The target was YdaS, the antitoxin of the YdaST toxin-antitoxin system of Gammaproteobacteria, and the binder was a nanobody. The structures and binding outcomes described here were all predicted by computer, and none was measured.

Target sequence: MKNNQRETIKKAIDVVGTQNDLAKAIGVSQQMISKLLNNPEFPISSKTAVAIEQATNGKVTRKDLRPDERLKND

Starting nanobody: QVQLQESGGGLVQPGGSLRLSCAASGTDFKLLFAGWYRQAPGKERELVASITSIGFLVYAESVEGRFTISRDNVKNTLYLQMNSLKPEDTAMYYCRDLDTGSWGQGTQVTVSS

This is the structural model for those sequences.
Amino acid sequence: MKNNQRETIKKAIDVVGTQNDLAKAIGVSQQMISKLLNNPEFPISSKTAVAIEQATNGKVTRKDLRPDERLKND
Amino acid sequence: QVQLQESGGGLVQPGGSLRLSCAASGTDFKLLFAGWYRQAPGKERELVASITSIGFLVYAESVEGRFTISRDNVKNTLYLQMNSLKPEDTAMYYCRDLDTGSWGQGTQVTVSS
């Protein structure tokens, strides 16, 4: 199964509202949200993944954002 | 079908306070993941505050320390306590159930001398 970062980030945005709303909810810039959305190879940090999970009430989980095989590095 | 009804808006002086309420009606609906949004004239609707099922709170930076979101699970009612109101808080305020995506019809808050 493939990780679809774009669709996963889209879901998080839709839950909260806009890209700017998600950015505010997790404490990052809107530019960072846009980067995550448009660059699926750009890694999502553990901190950012937890923040998204919390802000979406678990509708998007850190496992959705960082599948186990992609978390082995480091 | 869930229906959301906001109340408590009005005209208030700068520095004043208002308490908004959002009542959910319908079947066994609970506002477990819900929030307040606002839209000022000429601006996008923006998140003001939200609360998750476990009580995790988010506030827009512009309202943090002045606004408090809370929930009464018995009355199935969401609240927004707005203190130290400023003219830039003037907007239509909407309640939203983030589990269903449903919106209320809005309540106007106007902060003016």

Residues are numbered sequentially along each chain, not by an antibody scheme. The site on the target comprised helical residues D14, V15, V16, D21, K24, A25, Q54, A55 and T56, and loop residues G17, T18, N57 and K59.

At the start, the nanobody's F33, in CDR1, lay against target V15, T56, N57 and K59. Its framework hydrogen-bonded to the target's V16 backbone through Y37 and to D21 through the backbone of L47, while its E46 formed a salt bridge with K24. CDR2 met the target through T52, S53, F56 and V58, and CDR3 through R96 and D99. Each mutant was made from the working design, the best so far, and compared with it.

## Mutant 1: position 58

V58->I left predicted affinity about the same. In CDR2, valine had rested against target A25, and the slightly longer isoleucine reached target A55 as well. Both side chains suit the small nonpolar surface that alanines offer, and the added contact apparently counted for little. The starting nanobody remained the working design.

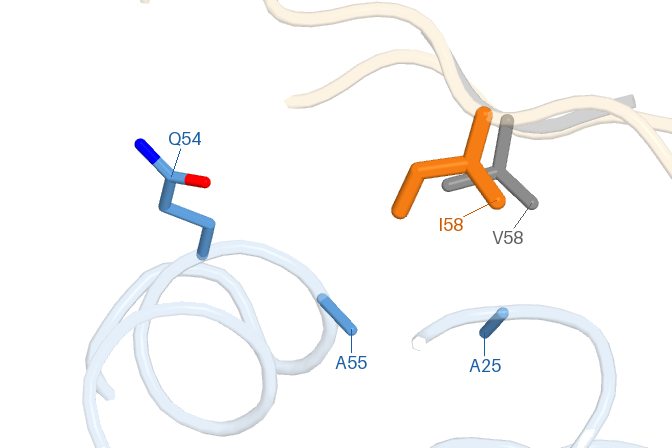
V58->I beside target A25, Q54 and A55, with the old side chain in gray, the new one in orange and target residues in blue. Only one of the repeated predictions is pictured each time, with dashes for its possible hydrogen bonds; a bond that most other predictions lack is treated as absent in the text.

## Mutant 2: positions 56 and 58

F56->R + V58->W was predicted to impair binding severely. The binder's F56 had leaned on target Q54, and its V58 on target A25. With a flexible cation and a bulky ring in their places, the model could not settle on a binding arrangement. Neither change could be blamed separately, and the pair was dropped.

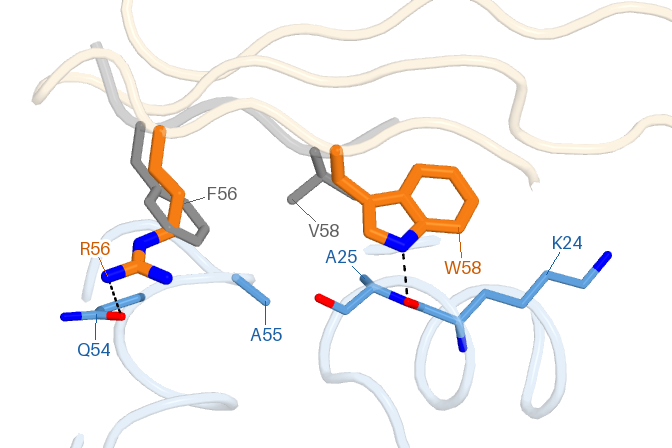
F56->R + V58->W with target K24, A25, Q54 and A55.

## Mutant 3: positions 52 and 99

The predicted effect of T52->S + D99->N was strongly negative. T52 had touched target N57, while D99 had lain against target K59 and formed a salt bridge with it. The mutant had no reliable placement on the target. Serine lacks threonine's methyl group, and asparagine keeps aspartate's shape without its charge. Losing the salt bridge was a plausible cause, but the changes were not separated, and neither was kept.

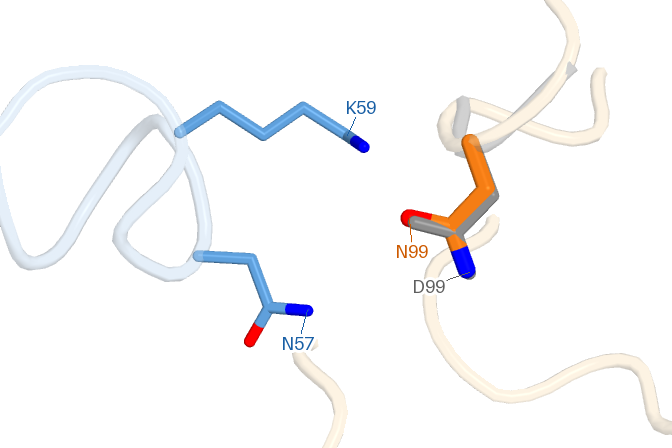
D99->N overlaid on the earlier design's pose, with target N57 and K59.

## Mutant 4: position 99

D99->Y gave a much poorer predicted binder. The short acid in CDR3 gave way to a large neutral ring that could not form a salt bridge with target K59, and no trustworthy complex emerged. Together with the asparagine mutant, this suggested that a negative charge was useful opposite the lysine, although tyrosine's bulk may also have mattered. D99 stayed.

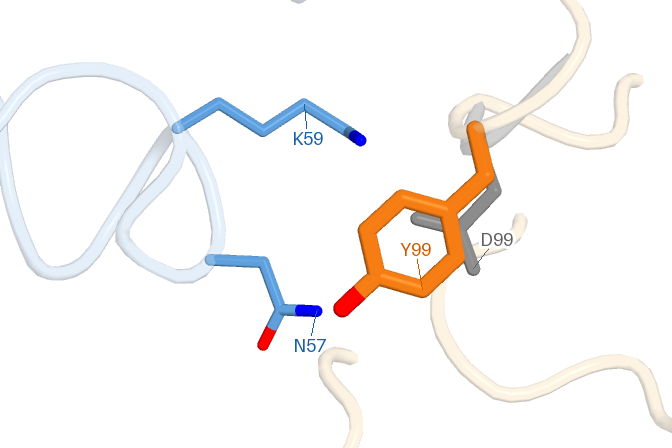
D99->Y overlaid on the earlier design's pose, with target N57 and K59.

## Mutant 5: positions 56 and 96

With F56->Y + R96->S, predicted affinity decreased sharply. R96 had hydrogen-bonded to the backbone of target D14, V15 and V16. Exposed carbonyls near a helix end are natural partners for arginine, and serine is probably too short to reach them. Tyrosine merely added a hydroxyl to the ring that had faced target Q54. The arginine was the likelier loss, but the docking was too uncertain to tell, and both changes were discarded.

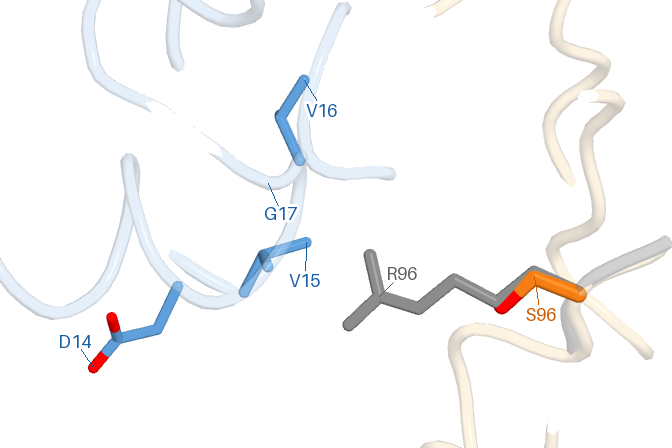
R96->S overlaid on the earlier design's pose, with target D14, V15, V16 and G17.

## Mutant 6: positions 52 and 54

T52->N + I54->N was predicted to improve binding. The binder's N52 kept threonine's contact with target N57 and added a hydrogen bond to the backbone of target Q54. Binder position 54, also in CDR2, made no consistent contact as either isoleucine or asparagine. Elsewhere, the binder's R96 lost its bond to the target D14 backbone.

An amide reaches farther than threonine's hydroxyl, so the new bond offered a reasonable explanation, though an indirect contribution from N54 could not be excluded. Both changes entered the working design.

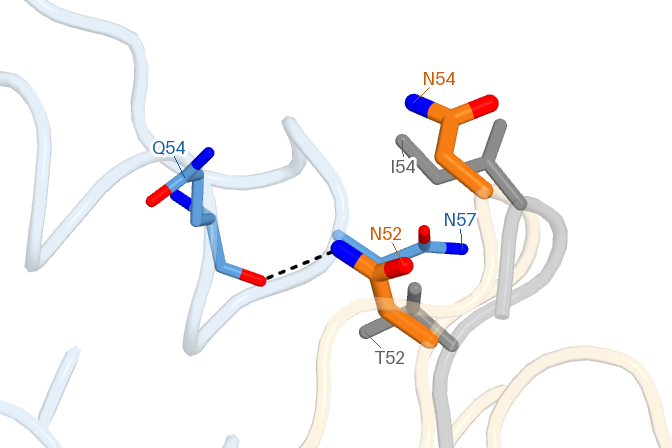
T52->N + I54->N with target Q54 and N57.

## Mutant 7: position 58

V58->W was expected to hurt binding badly. Where valine had touched only target A25, tryptophan covered K24 too and hydrogen-bonded to the A25 backbone. These contacts looked favorable and did not explain the result. The working design kept its valine.

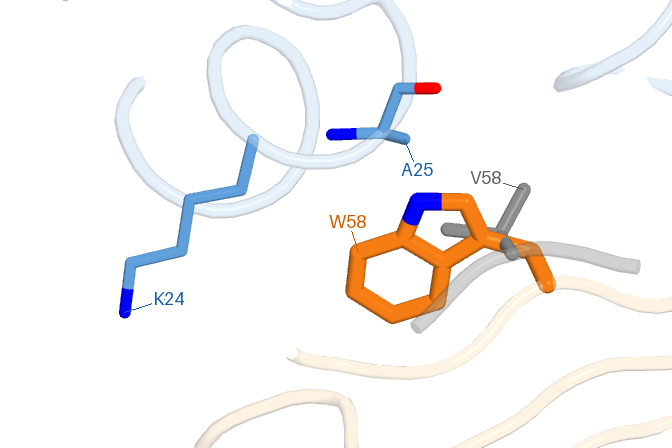
V58->W with target K24 and A25.

## Mutant 8: positions 56 and 58

F56->R + V58->I made a poorer predicted binder. Arginine preserved the contact with target Q54 and added a hydrogen bond to it, while isoleucine again spanned target A25 and A55. Nothing in these contacts accounted for the decline. Isoleucine alone had been neutral, but in the starting nanobody, so the cost could not be assigned to either change. The pair was set aside.

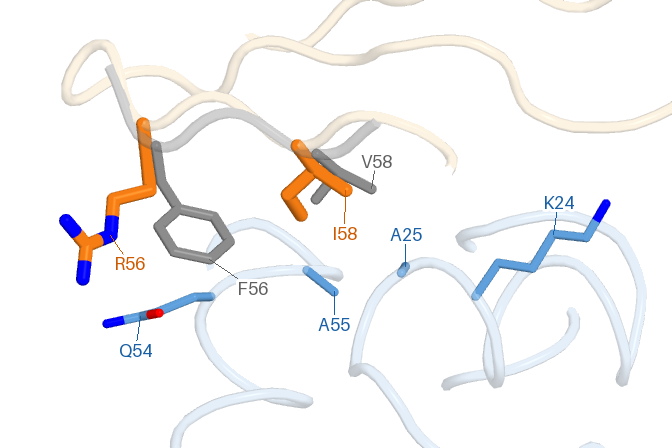
F56->R + V58->I with target K24, A25, Q54 and A55.

## Mutant 9: position 96

R96->F had a large negative predicted effect. In the working design, this CDR3 arginine hydrogen-bonded to the backbone of target V15 and V16. Phenylalanine has neither a charge nor a side-chain donor, and the model no longer placed the nanobody with any certainty. As with the serine mutant, the result pointed to a need for a long donor facing those backbone groups. R96 was retained.

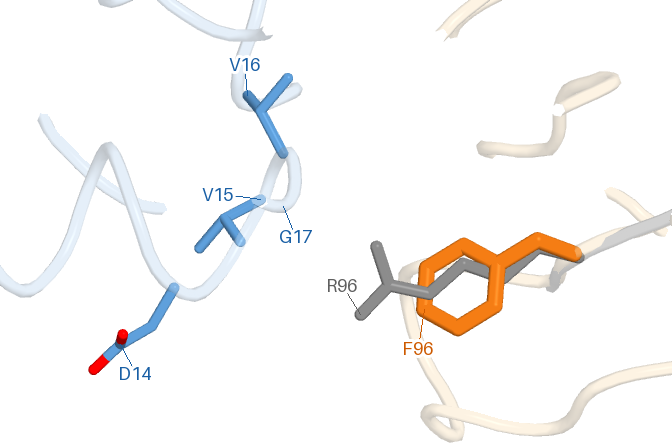
R96->F overlaid on the earlier design's pose, with target D14, V15, V16 and G17.

## Mutant 10: positions 33 and 56

F33->H + F56->Y was predicted to impair binding greatly. The binder's F33 had nestled among target V15, A55, T56, N57 and K59, and its F56 against target Q54. Both rings became more polar, and the binding geometry became unreliable. Histidine may have been a poor match for the nonpolar parts of that patch, but tyrosine at 56 had now appeared in two unfavorable mutants and could not be cleared. Neither change was carried forward.

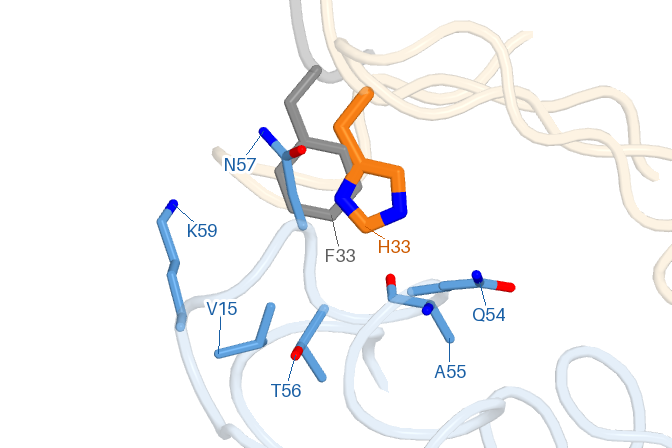
F33->H with target V15, Q54, A55, T56, N57 and K59.

## Mutant 11: position 56

F56->R alone made no appreciable difference to predicted binding. Like phenylalanine, arginine lay against target Q54, and it also hydrogen-bonded to that residue and to the target A25 backbone. The new bonds may only have offset the loss of the ring and the cost of ordering a flexible side chain. Arginine was thus tolerated beside the binder's V58, but the working design kept F56.

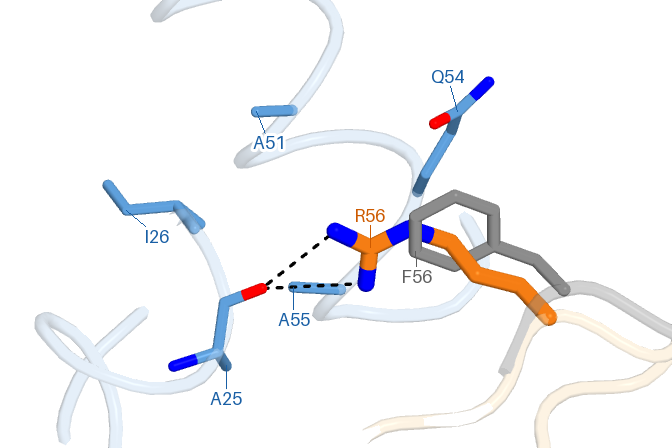
F56->R with target A25, I26, A51, Q54 and A55.

## Mutant 12: positions 33 and 98

Predicted affinity fell steeply with F33->K + L98->W. Lysine replaced the ring lying between target V15 and K59, potentially bringing like charges together. Tryptophan added bulk in CDR3, where leucine had only grazed target V15, V16 and K59. No dependable complex was modelled, so repulsion, lost ring contacts and crowding all remained possible causes. Both changes were rejected.

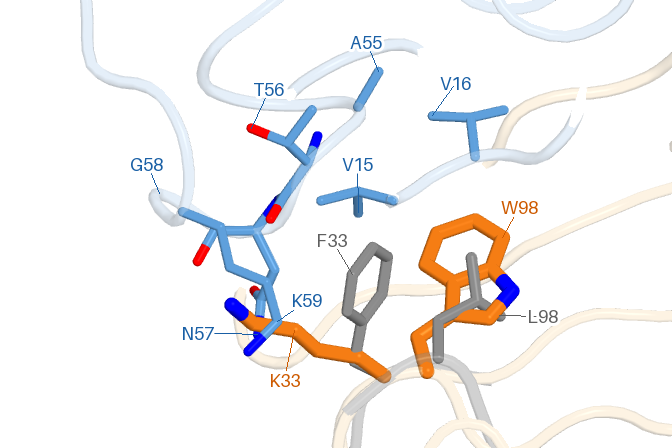
F33->K + L98->W overlaid on the earlier design's pose, with target V15, V16, A55, T56, N57, G58 and K59.

## Mutant 13: positions 53 and 99

S53->K + D99->P was a far poorer predicted binder. S53 had hydrogen-bonded to target N57 through both backbone and side chain, an arrangement that suits a small residue. Lysine removed the hydroxyl, while proline removed the salt bridge to target K59 and restricted the CDR3 backbone. The mutant's position on the target was unresolved. The result agreed with the other replacements of D99, so it said little about S53 itself. The working design was unchanged.

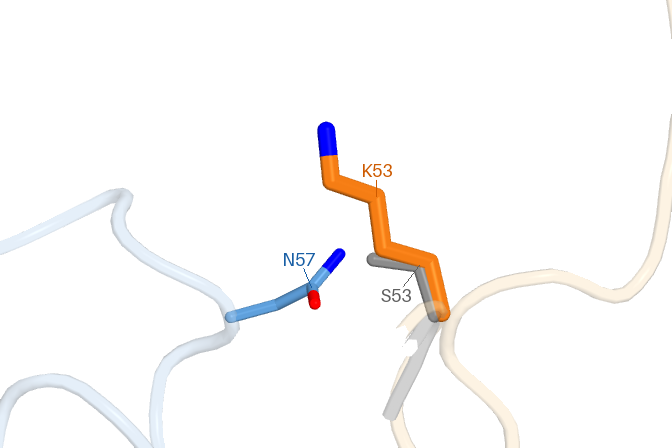
S53->K overlaid on the earlier design's pose, with target N57.

## Mutant 14: position 98

L98->M was expected to help binding. Methionine, like leucine, only brushed target V15, V16 and K59, so its own contacts did not explain the gain. The binder's nearby R96, however, recovered its hydrogen bond to the target D14 backbone. The unbranched, flexible side chain may have let CDR3 sit more comfortably. M98 joined N52 and N54 in the working design.

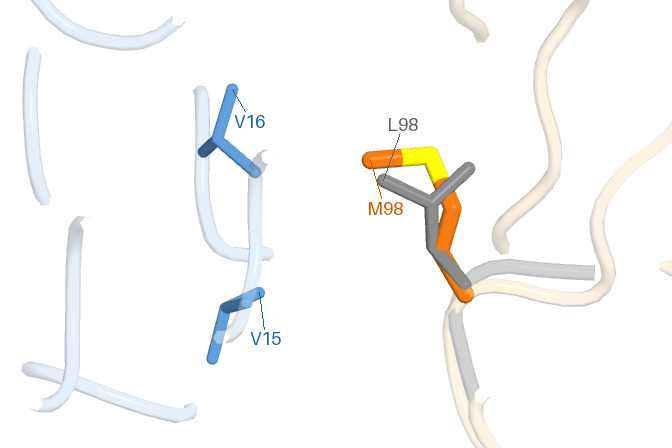
L98->M with target V15 and V16.

## Mutant 15: position 58

With V58->W, predicted affinity increased. Tryptophan extended valine's contact with target A25 to K24, whose long hydrocarbon stem can support a flat ring. This time it made no hydrogen bond to the A25 backbone.

The same change had been strongly unfavorable in mutant 7, which differed only in having leucine at binder position 98. Methionine may have allowed a slightly different seating of the ring, but the contacts did not establish why the outcome reversed. W58 was added to the working design.

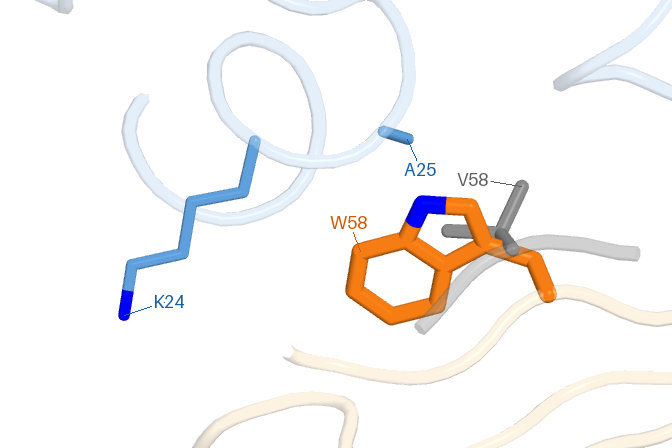
V58->W with target K24 and A25.

## Mutant 16: position 52

The predicted effect of N52->P was heavily negative. Proline still touched target N57 but lost the hydrogen bond to the target Q54 backbone. Threonine had also lacked that bond, so proline's constraint on the CDR2 backbone may have added to the damage. N52 was kept.

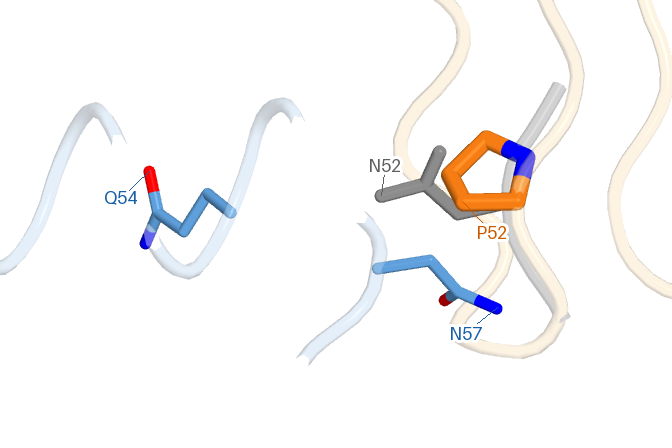
N52->P with target Q54 and N57.

## The final design

The best design was mutant 15, carrying T52->N + I54->N + V58->W + L98->M. It was a far better predicted binder than the starting nanobody, and its interface was modelled with confidence. Its R96 bonded to the backbone of target D14 and V15, though no longer V16, and its framework E44 touched target T18.

Final nanobody: QVQLQESGGGLVQPGGSLRLSCAASGTDFKLLFAGWYRQAPGKERELVASINSNGFLWYAESVEGRFTISRDNVKNTLYLQMNSLKPEDTAMYYCRDMDTGSWGQGTQVTVSS

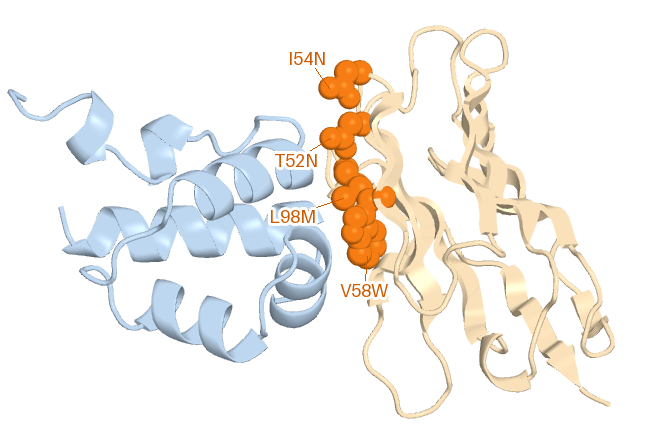
The final complex, with the target in pale blue, the binder in pale orange and side chains that differ from the start as orange spheres.

## What the predictions favored

The clearest preferences were in CDR3: arginine at binder position 96 to donate hydrogen bonds to the target backbone around D14 and V15, and aspartate at 99 to pair with target K59. Every mutant lacking either was a far poorer predicted binder. Between them, flexible methionine at 98 was favored over leucine despite little direct contact.

In CDR1 and CDR2, the predictions favored phenylalanine at binder position 33 against the target's V15 and T56 patch, and a small hydroxyl at 53 for target N57, although both were only changed alongside other residues. Asparagine at 52, introduced together with N54, supplied a bond to the target Q54 backbone. Position 56 accepted phenylalanine or, beside V58, arginine. Tryptophan at 58 over target K24 and A25 was favored only with M98 present. The framework contacts of Y37, E46 and L47 were present in both the starting and final designs but were never tested.

The predictions argued against removing the charges at binder positions 96 and 99, placing proline at 52 and, less certainly, making position 33 polar. They also cautioned against choosing a side chain simply because it added contacts, since its value could depend on the rest of the nanobody.